Engineer: How does a binder grip a surface where small hydrophobic patches lie among charged side chains and exposed backbone? That is the problem posed by small ribosomal subunit protein uS17 from Corynebacterium aurimucosum.

The target sequence is: MSEANVNTKKEKGARKTRTGIVVSDKMNKTIVVELEDRKQHALYGKIMRTNKKVKAHDENETAGIGDRVLIAETRPLSKDKHFRLVEIVEKAK

The starting minibinder, 88 residues long, is: SELERRRQIYLMRAYQLKNALVEAMWKGEASEEFLEFARQFIQDLEAFIQYIREYLEENGYSEEYQEYLEDFEFRLETLERMLEKLEA

Modelled complex:
């Protein structure tokens, strides 16, 4: 009857959002985002982890290079574009 | 190998510069000393990229080193764009 809410919360972490830095904005309605590693071990993550980059759809072309953005997984928009811009967390001036 | 060692050093330095450029862009300010450092590193990275190109020409095709070359070219363009935007 009762599955622990703790287990449900852990599995609910399957919401597929990521944060990252826009490293290219030259494509039409598409940004390239370099994903940020999680948490307090960012220095070790930067050194030891790959610089994974993903393409995200930016319908209104609001994000630019240097912006910190929130992106979310979406239905495949192209062969290698499975993310969509959700919001700009920090805007490059 | 010496090329692999240099690759790792340049990769780490490019990543660190990218993060420093991004912070400066968020703050909207950067010292001239930092900008000079960034310009110098970009020149150094261009030279390293050219070294890899020449290495491939002299030693024959390598998918691995070609992928390194393409990755560094992308990183160079990113750094150049960020610096350009910061200086505008």
């Amino acid at each position: 009857m009762s599955e622990a809410n703790v287990n449900t919360k852990k599995e609910k972490g399957a919401r597929k959002t990521r944060t990252g830095i826009v490293v290219s904005d030259k494509m039409n309605k598409t940004i390239v985002v370099e994903l940020e590693d999680r948490k307090q071990h960012a220095l070790y993550g930067k050194i030891m982890r790959t610089n994974k980059k993903v393409k995200a759809h930016d319908e209104n072309e609001t994000a630019g290079i240097g912006d910190r953005v929130l992106i979310a997984e979406t239905r495949p928009l192209s062969k290698d574009k499975h993310f969509r811009l959700v919001e700009i967390v920090e805007k490059a001036k | 190998s010496e090329l692999e060692r240099r690759r790792q050093i340049y990769l780490m330095r490019a990543y660190q510069l990218k993060n420093a450029l991004v912070e400066a862009m968020w703050k909207g300010e950067a010292s001239e000393e930092f900008l000079e450092f960034a310009r110098q590193f970009i020149q150094d990275l261009e030279a390293f990229i050219q070294y890899i190109r020449e290495y491939l020409e002299e030693n024959g095709y390598s998918e691995e080193y070609q992928e390194y070359l393409e990755d560094f070219e992308f990183r160079l363009e990113t750094l150049e764009r960020m610096l350009e935007k910061l200086e505008a």

Analyst: All structures and binding effects here are computed predictions, not measurements. Each mutant is made from, and compared with, the best binder so far, called the reference.

Engineer: Take Leu11 to Phe, Arg75 to Asp, Arg81 to Ala and Lys85 to Pro. On the target, the old residues respectively graze Asn51, touch Asn51 near Lys53, bridge to Asp25 and hydrogen-bond to the Ile65 backbone. How does the interaction change?

Analyst: It is predicted to be greatly diminished, with no reliable pose. Proline may disturb the binder's third helix, and alanine cannot keep the salt bridge, but neither effect is isolated.

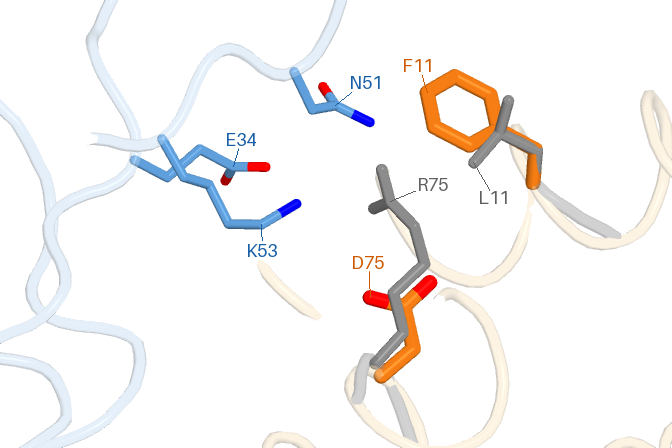
Binder Arg75 to Asp and Leu11 to Phe are overlaid on the reference pose, old side chains gray and new orange, with target Glu34, Asn51 and Lys53 blue. In every panel, a dashed line is a polar contact in that particular model; the text counts only contacts that most of the models share.

Engineer: Val22 rests on target Ile21, while Tyr68 has no steady partner. Do Val22 to Ala and Tyr68 to Asp make the binder less effective?

Analyst: No, more effective in the prediction, and this becomes the reference. Ala22 brushes target Ile21 and Gly66, and Asp68 stays unpaired. Binder Lys18 gains packing against target Ile21 and Val23, though binder Lys85 loses its hydrogen bond. Perhaps the smaller alanine lets the first helix settle closer.

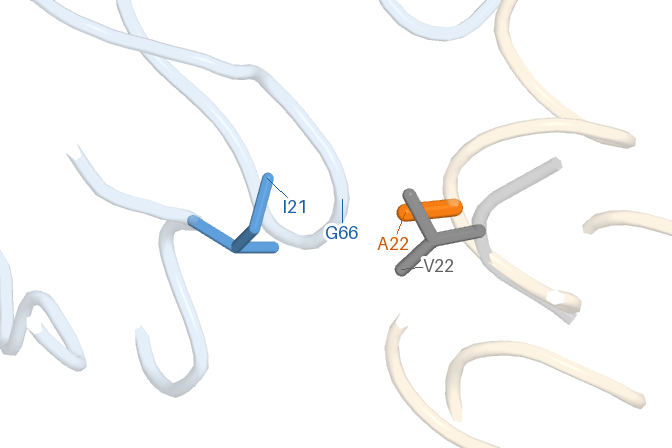
Binder Val22 to Ala appears beside target Ile21 and Gly66.

Engineer: Would Arg5 to Ala, Asn19 to Arg, Trp26 to Tyr and Glu77 to Arg be a step backward? Arg5 is free, Asn19 grazes target Ile21, and Glu77 pairs with target Lys26. Trp26 covers target Ile21, Arg68 and Glu90 and hydrogen-bonds to the Gly66 backbone.

Analyst: Yes, predicted binding worsens sharply, leaving no dependable pose. Tyrosine may not reproduce the indole's fit, and Arg77 could repel target Lys26.

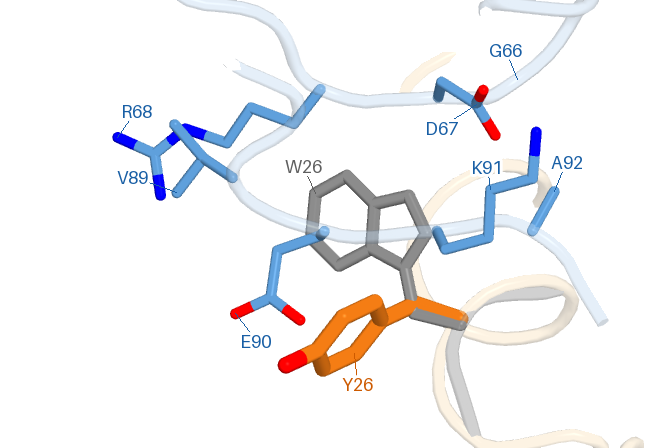
Binder Trp26 to Tyr is overlaid on the reference pose near target Gly66, Arg68 and Glu90.

Engineer: Is a mutant with Arg5 to Tyr, Tyr15 to Gly, Trp26 to Tyr and Phe74 to Arg a stronger binder? Tyr15 lies against target Glu34, Met48 and Asn51, and Phe74 against target Val23, Ser24, Val32 and Lys53.

Analyst: No, it is modelled as far weaker and cannot be placed confidently. Replacing three interface aromatics together probably sacrifices too much packing.

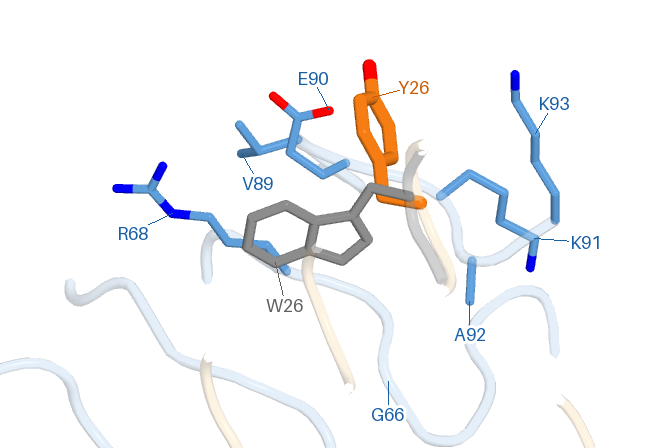
Binder Trp26 to Tyr is overlaid on the reference pose near target Gly66, Arg68 and Ala92.

Engineer: Consider Leu11 to Tyr, Lys18 to Leu, Glu80 to Arg and Arg81 to Glu. Leu11 and Glu80 lack steady contacts. Besides its packing, Lys18 bridges to target Glu34, while Arg81 bridges to target Asp25 beside Lys26. What happens to the interaction?

Analyst: It is predicted to be enhanced, and all four mutations join the reference. Tyr11 lies against target Met48 and Arg49, hydrogen-bonding to the latter, and Leu18 meets target Val23. Glu81 pairs with target Lys26 and still touches Ile65, though it is near the like-charged Asp25. The tyrosine contacts and new pairing plausibly outweigh losses such as binder Asp71's bridge to target Lys53. Arg80 has no steady partner.

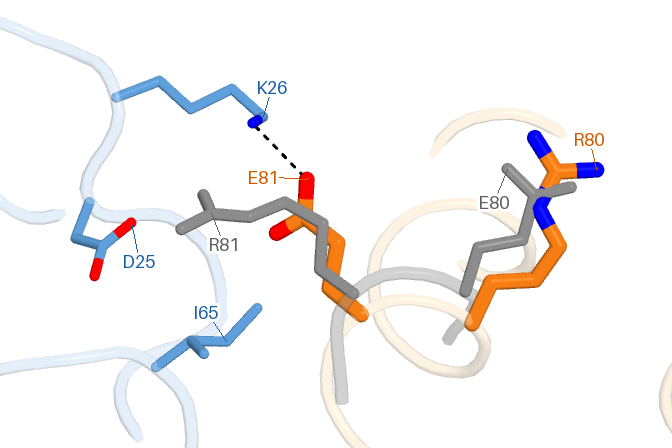
Binder Arg81 to Glu and Glu80 to Arg appear with target Asp25, Lys26 and Ile65.

Engineer: Do Trp26 to Asp, Glu64 to Asn, Asp68 to Glu and Asp71 to Tyr render the binder less effective? Trp26 holds its usual site, Glu64 grazes target Arg49, and both aspartates now bridge to that arginine.

Analyst: Yes, far less effective by prediction, with no trustworthy pose. Aspartate cannot supply the indole's broad surface, nor tyrosine a negative charge, so both ends of the interface may suffer.

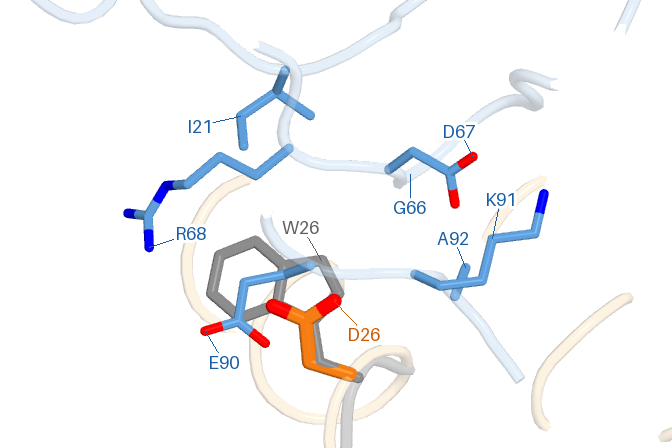
Binder Trp26 to Asp is overlaid on the reference pose near target Ile21, Gly66 and Glu90.

Engineer: Would Tyr11 to Thr, Tyr15 to His, Leu18 to Met and Glu64 to Gln be a setback? Tyr11 holds target Met48 and Arg49, Leu18 touches target Val23, and the other two make only glancing contacts.

Analyst: Yes, computed binding is much worse, and the placement is uncertain. Threonine is probably too short to replace the tyrosine ring, although the other mutations may contribute.

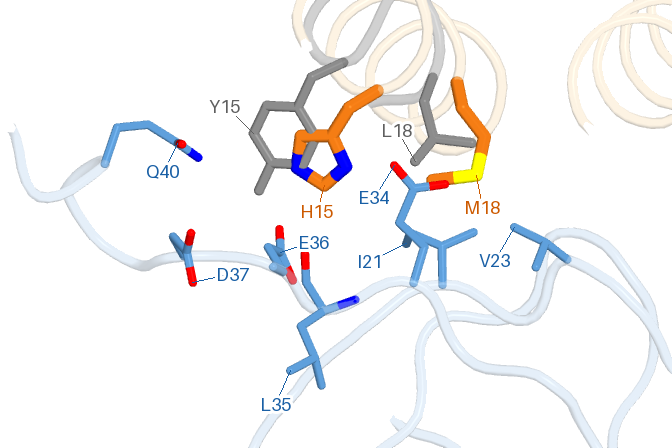
Binder Tyr15 to His and Leu18 to Met appear with target Val23, Glu34 and Asp37.

Engineer: Glu67 bridges to target Arg49, and Glu81 to target Lys26. Does Glu67 to Ser with Glu81 to Asp give a stronger binder?

Analyst: No, it is expected to bind about as well, so the reference stays. Ser67 loses contact, while Asp81 keeps target Lys26 and Ile65. Binder Asp68 and Asp71 may supply enough charge around target Arg49.

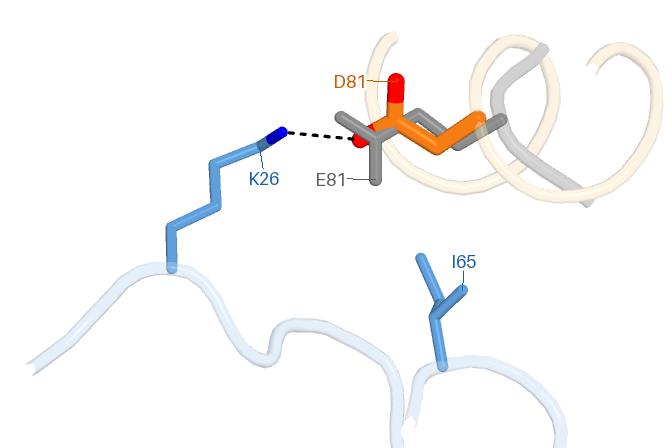
Binder Glu81 to Asp appears beside target Lys26 and Ile65.

Engineer: How do Asn19 to Asp and Glu67 to Asp alter the interaction? Asn19 skims target Ile21, and Glu67 has its bridge to target Arg49.

Analyst: The modelled interaction is diminished. Asp19 has no steady contact, Asp67 trades the bridge for a backbone hydrogen bond with target Arg49, and binder Tyr15 gains a hydrogen bond to target Asn51. Since serine was tolerated at 67, the new charge at 19 is a suspect, but the contacts do not settle it.

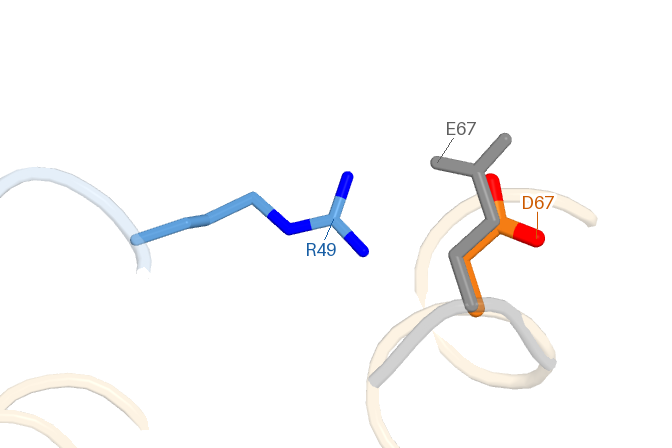
Binder Glu67 to Asp appears beside target Arg49.

Engineer: Gln8 touches target Lys46, and Met12 touches target Met48. Do Gln8 to Arg and Met12 to Gly make the binder less effective?

Analyst: No, it is predicted to be about equally effective, and neither is kept. Arg8 meets target Gly45, and Gly12 loses contact. Binder Tyr15 and Phe74 gain packing against target Glu34 and Ser24 respectively, which may compensate.

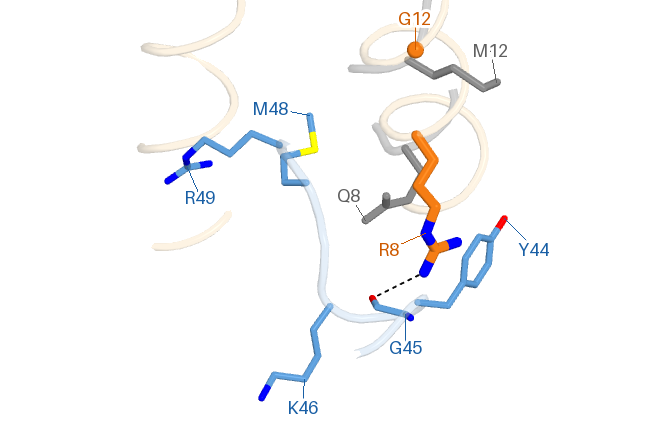
Binder Gln8 to Arg and Met12 to Gly appear with target Gly45, Lys46 and Met48.

Engineer: Would Ala22 to Ser with Met25 to Pro be a step backward? Ala22 sits on target Ile21. Met25 lies against target Gly66 and Ala92 and shares a backbone-to-backbone hydrogen bond with target Lys93.

Analyst: Yes, predicted binding falls steeply, with no credible pose. Proline likely distorts the first helix, and serine brings a polar group to a hydrophobic contact.

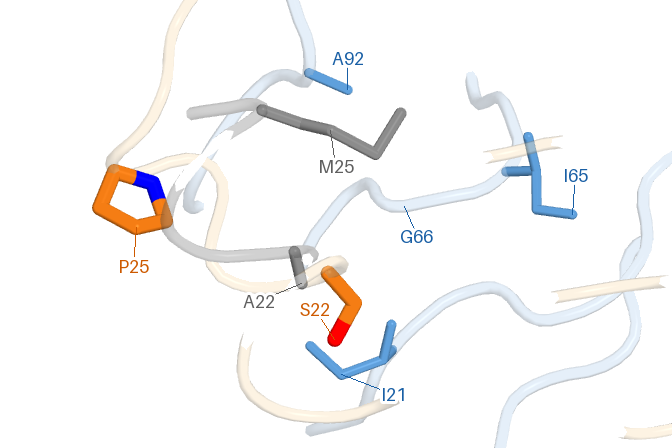
Binder Met25 to Pro and Ala22 to Ser are overlaid on the reference pose near target Ile21, Gly66 and Ala92.

Engineer: Is the mutant with Met25 to Leu, Glu64 to Asp, Phe74 to Leu and Arg75 to Leu stronger? On the target, the old residues respectively cover Gly66 and Ala92, graze Arg49, cover Val23 and Lys53, and bridge to Glu34.

Analyst: No, it is computed to be far weaker, without a reliable pose. Leucine may fit poorly in place of methionine or phenylalanine despite being hydrophobic, and it cannot replace a salt bridge.

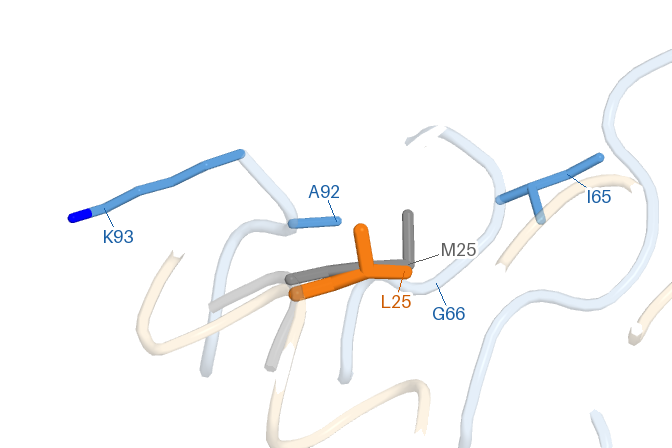
Binder Met25 to Leu appears with target Gly66, Ala92 and Lys93.

Engineer: Take Gln8 to Glu, Trp26 to His, Gly28 to Asp and Glu67 to Tyr. Gln8 touches target Lys46, Trp26 spans target Ile21, Arg68 and Glu90, loop residue Gly28 grazes target Lys93, and Glu67 pairs with target Arg49. What is the effect?

Analyst: The predicted interaction is diminished. His26 keeps the hydrogen bond to target Gly66 and touches Glu90 and Ala92, but loses Ile21 and Arg68. Glu8 bridges to target Arg49, while binder positions 67 and 68 lose their bridges. Asp28 meets target Lys93. The smaller ring and lost bridges may outweigh the gains.

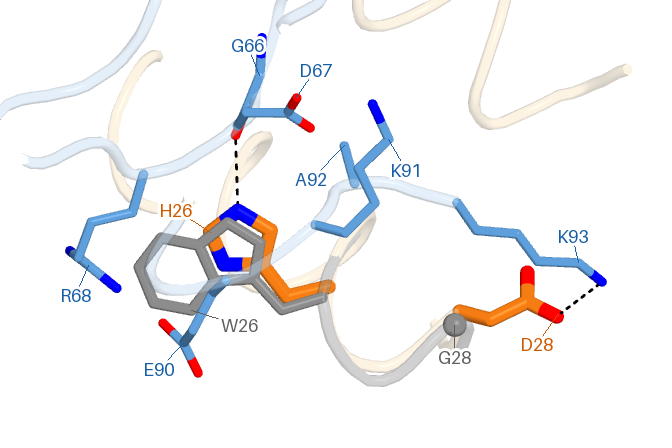
Binder Trp26 to His and Gly28 to Asp appear with target Gly66, Glu90 and Lys93.

Engineer: Arg7 sits near the like-charged target Arg49, and Leu18 rests on target Val23. Do Arg7 to Met and Leu18 to Ser render the binder less effective?

Analyst: No, about equally effective as modelled, and the reference stands. Met7 brushes target Ile47, Ser18 loses contact, and binder Tyr11 gains target Ile47 and Thr50. Relieved repulsion might offset the lost packing.

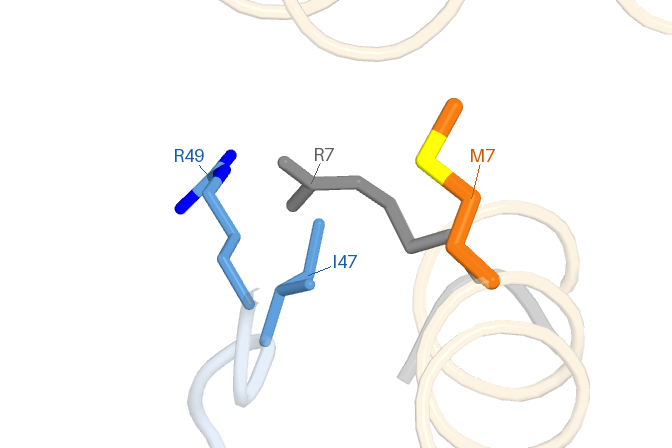
Binder Arg7 to Met appears beside target Ile47 and Arg49.

Engineer: Would Ala22 to Val, Met25 to Glu, Asp68 to Ser and Glu81 to Ile be a setback? Their main target partners are, in order, Ile21, Gly66 with Ala92, Arg49 and Lys26.

Analyst: Yes, expected binding is much worse, and no convincing pose emerges. The mutations remove two bridging acids and put charge at a packing position, any of which could hurt.

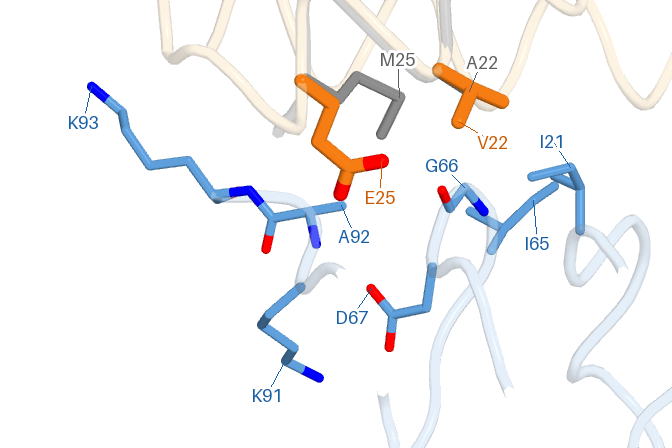
Binder Met25 to Glu and Ala22 to Val are overlaid on the reference pose near target Ile21, Gly66 and Ala92.

Engineer: Is Tyr11 to Phe with Leu18 to Arg stronger? Tyr11 touches target Met48 and hydrogen-bonds to Arg49, while Leu18 meets target Val23.

Analyst: No, it is predicted to be far weaker, with its placement unresolved. The missing hydroxyl or the bulky guanidinium could be responsible. Earlier references docked with Leu11 and Lys18, so the contacts do not fully explain the size of the drop.

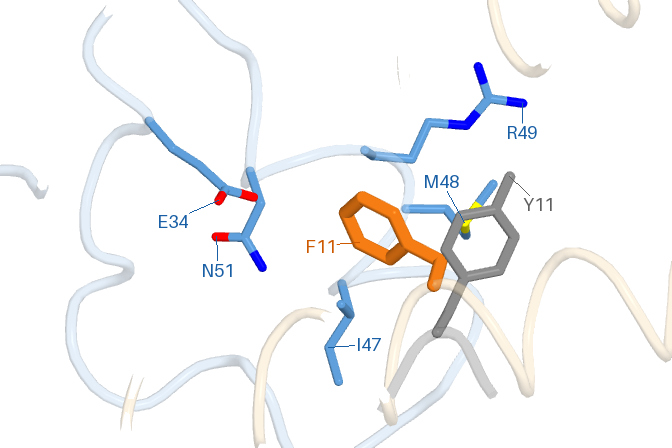
Binder Tyr11 to Phe appears with target Met48, Arg49 and Asn51.

Engineer: How do Met25 to Ile and Glu81 to Gln alter the interaction? Met25 covers target Gly66 and Ala92, and Glu81 pairs with target Lys26.

Analyst: The computed interaction is greatly diminished. Ile25 keeps target Ala92 and the backbone bond to Lys93 but loses Gly66. Gln81 keeps target Ile65 without a salt bridge. Branching near the backbone at 25 and lost charge at 81 are both plausible causes.

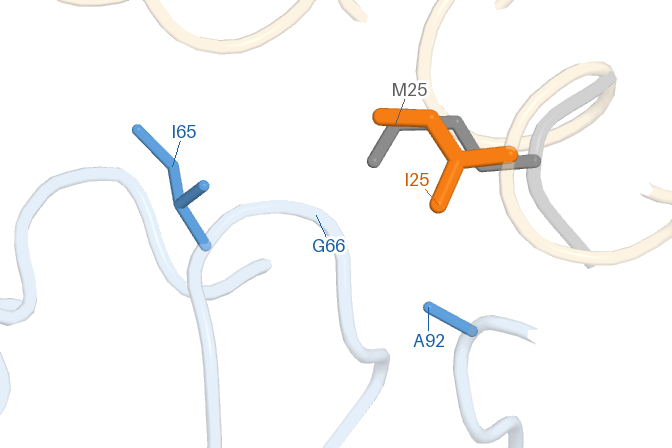
Binder Met25 to Ile appears with target Ile65, Gly66 and Ala92.

Engineer: Which design comes out best overall?

Analyst: The one carrying Val22 to Ala and Tyr68 to Asp, followed by Leu11 to Tyr, Lys18 to Leu, Glu80 to Arg and Arg81 to Glu. It is predicted to bind far better than the start, with a confidently modelled interface.

Its sequence is: SELERRRQIYYMRAYQLLNALAEAMWKGEASEEFLEFARQFIQDLEAFIQYIREYLEENGYSEEYQEDLEDFEFRLETLREMLEKLEA

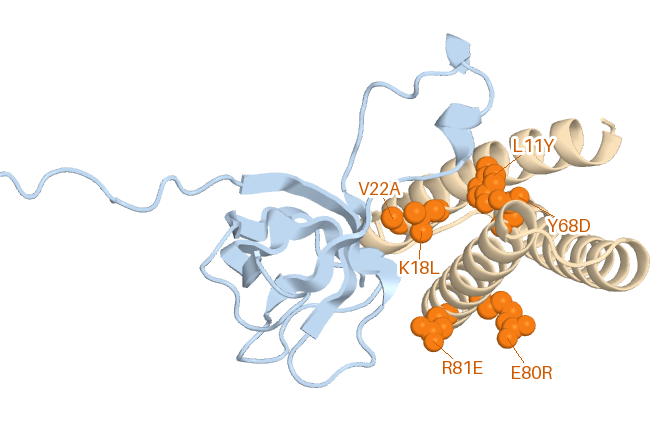
The whole final complex shows the target in pale blue and the binder in pale orange, with side chains that differ from the start as orange spheres.

Engineer: What does this target want from a binder?

Analyst: The predictions favor well-fitted packing flanked by complementary charges, although every mutant combines mutations, so individual preferences are inferred. On the binder's first helix, they favor Trp26 for covering target Ile21 and Arg68 while bonding to the Gly66 backbone, and unbranched Met25 against target Gly66 and Ala92. A small Ala22 suits target Ile21, and Tyr11 offers target Met48 and Arg49 both a ring and a hydrogen bond.

On the third helix, Phe74, Thr78 and Met82 cover target Val23 and Ile65. Acids among positions 67, 68 and 71 meet target Arg49, Arg75 pairs with target Glu34, and either acid at 81 suits target Lys26. Binder positions 7, 8 and 12 look more forgiving, and 18 accepts leucine or, alongside Met7, serine.

The predictions argue against proline in the contacting helices, smaller residues at 26, replacing Met25 even with another hydrophobic residue, and stripping several aromatic contacts or salt bridges at once.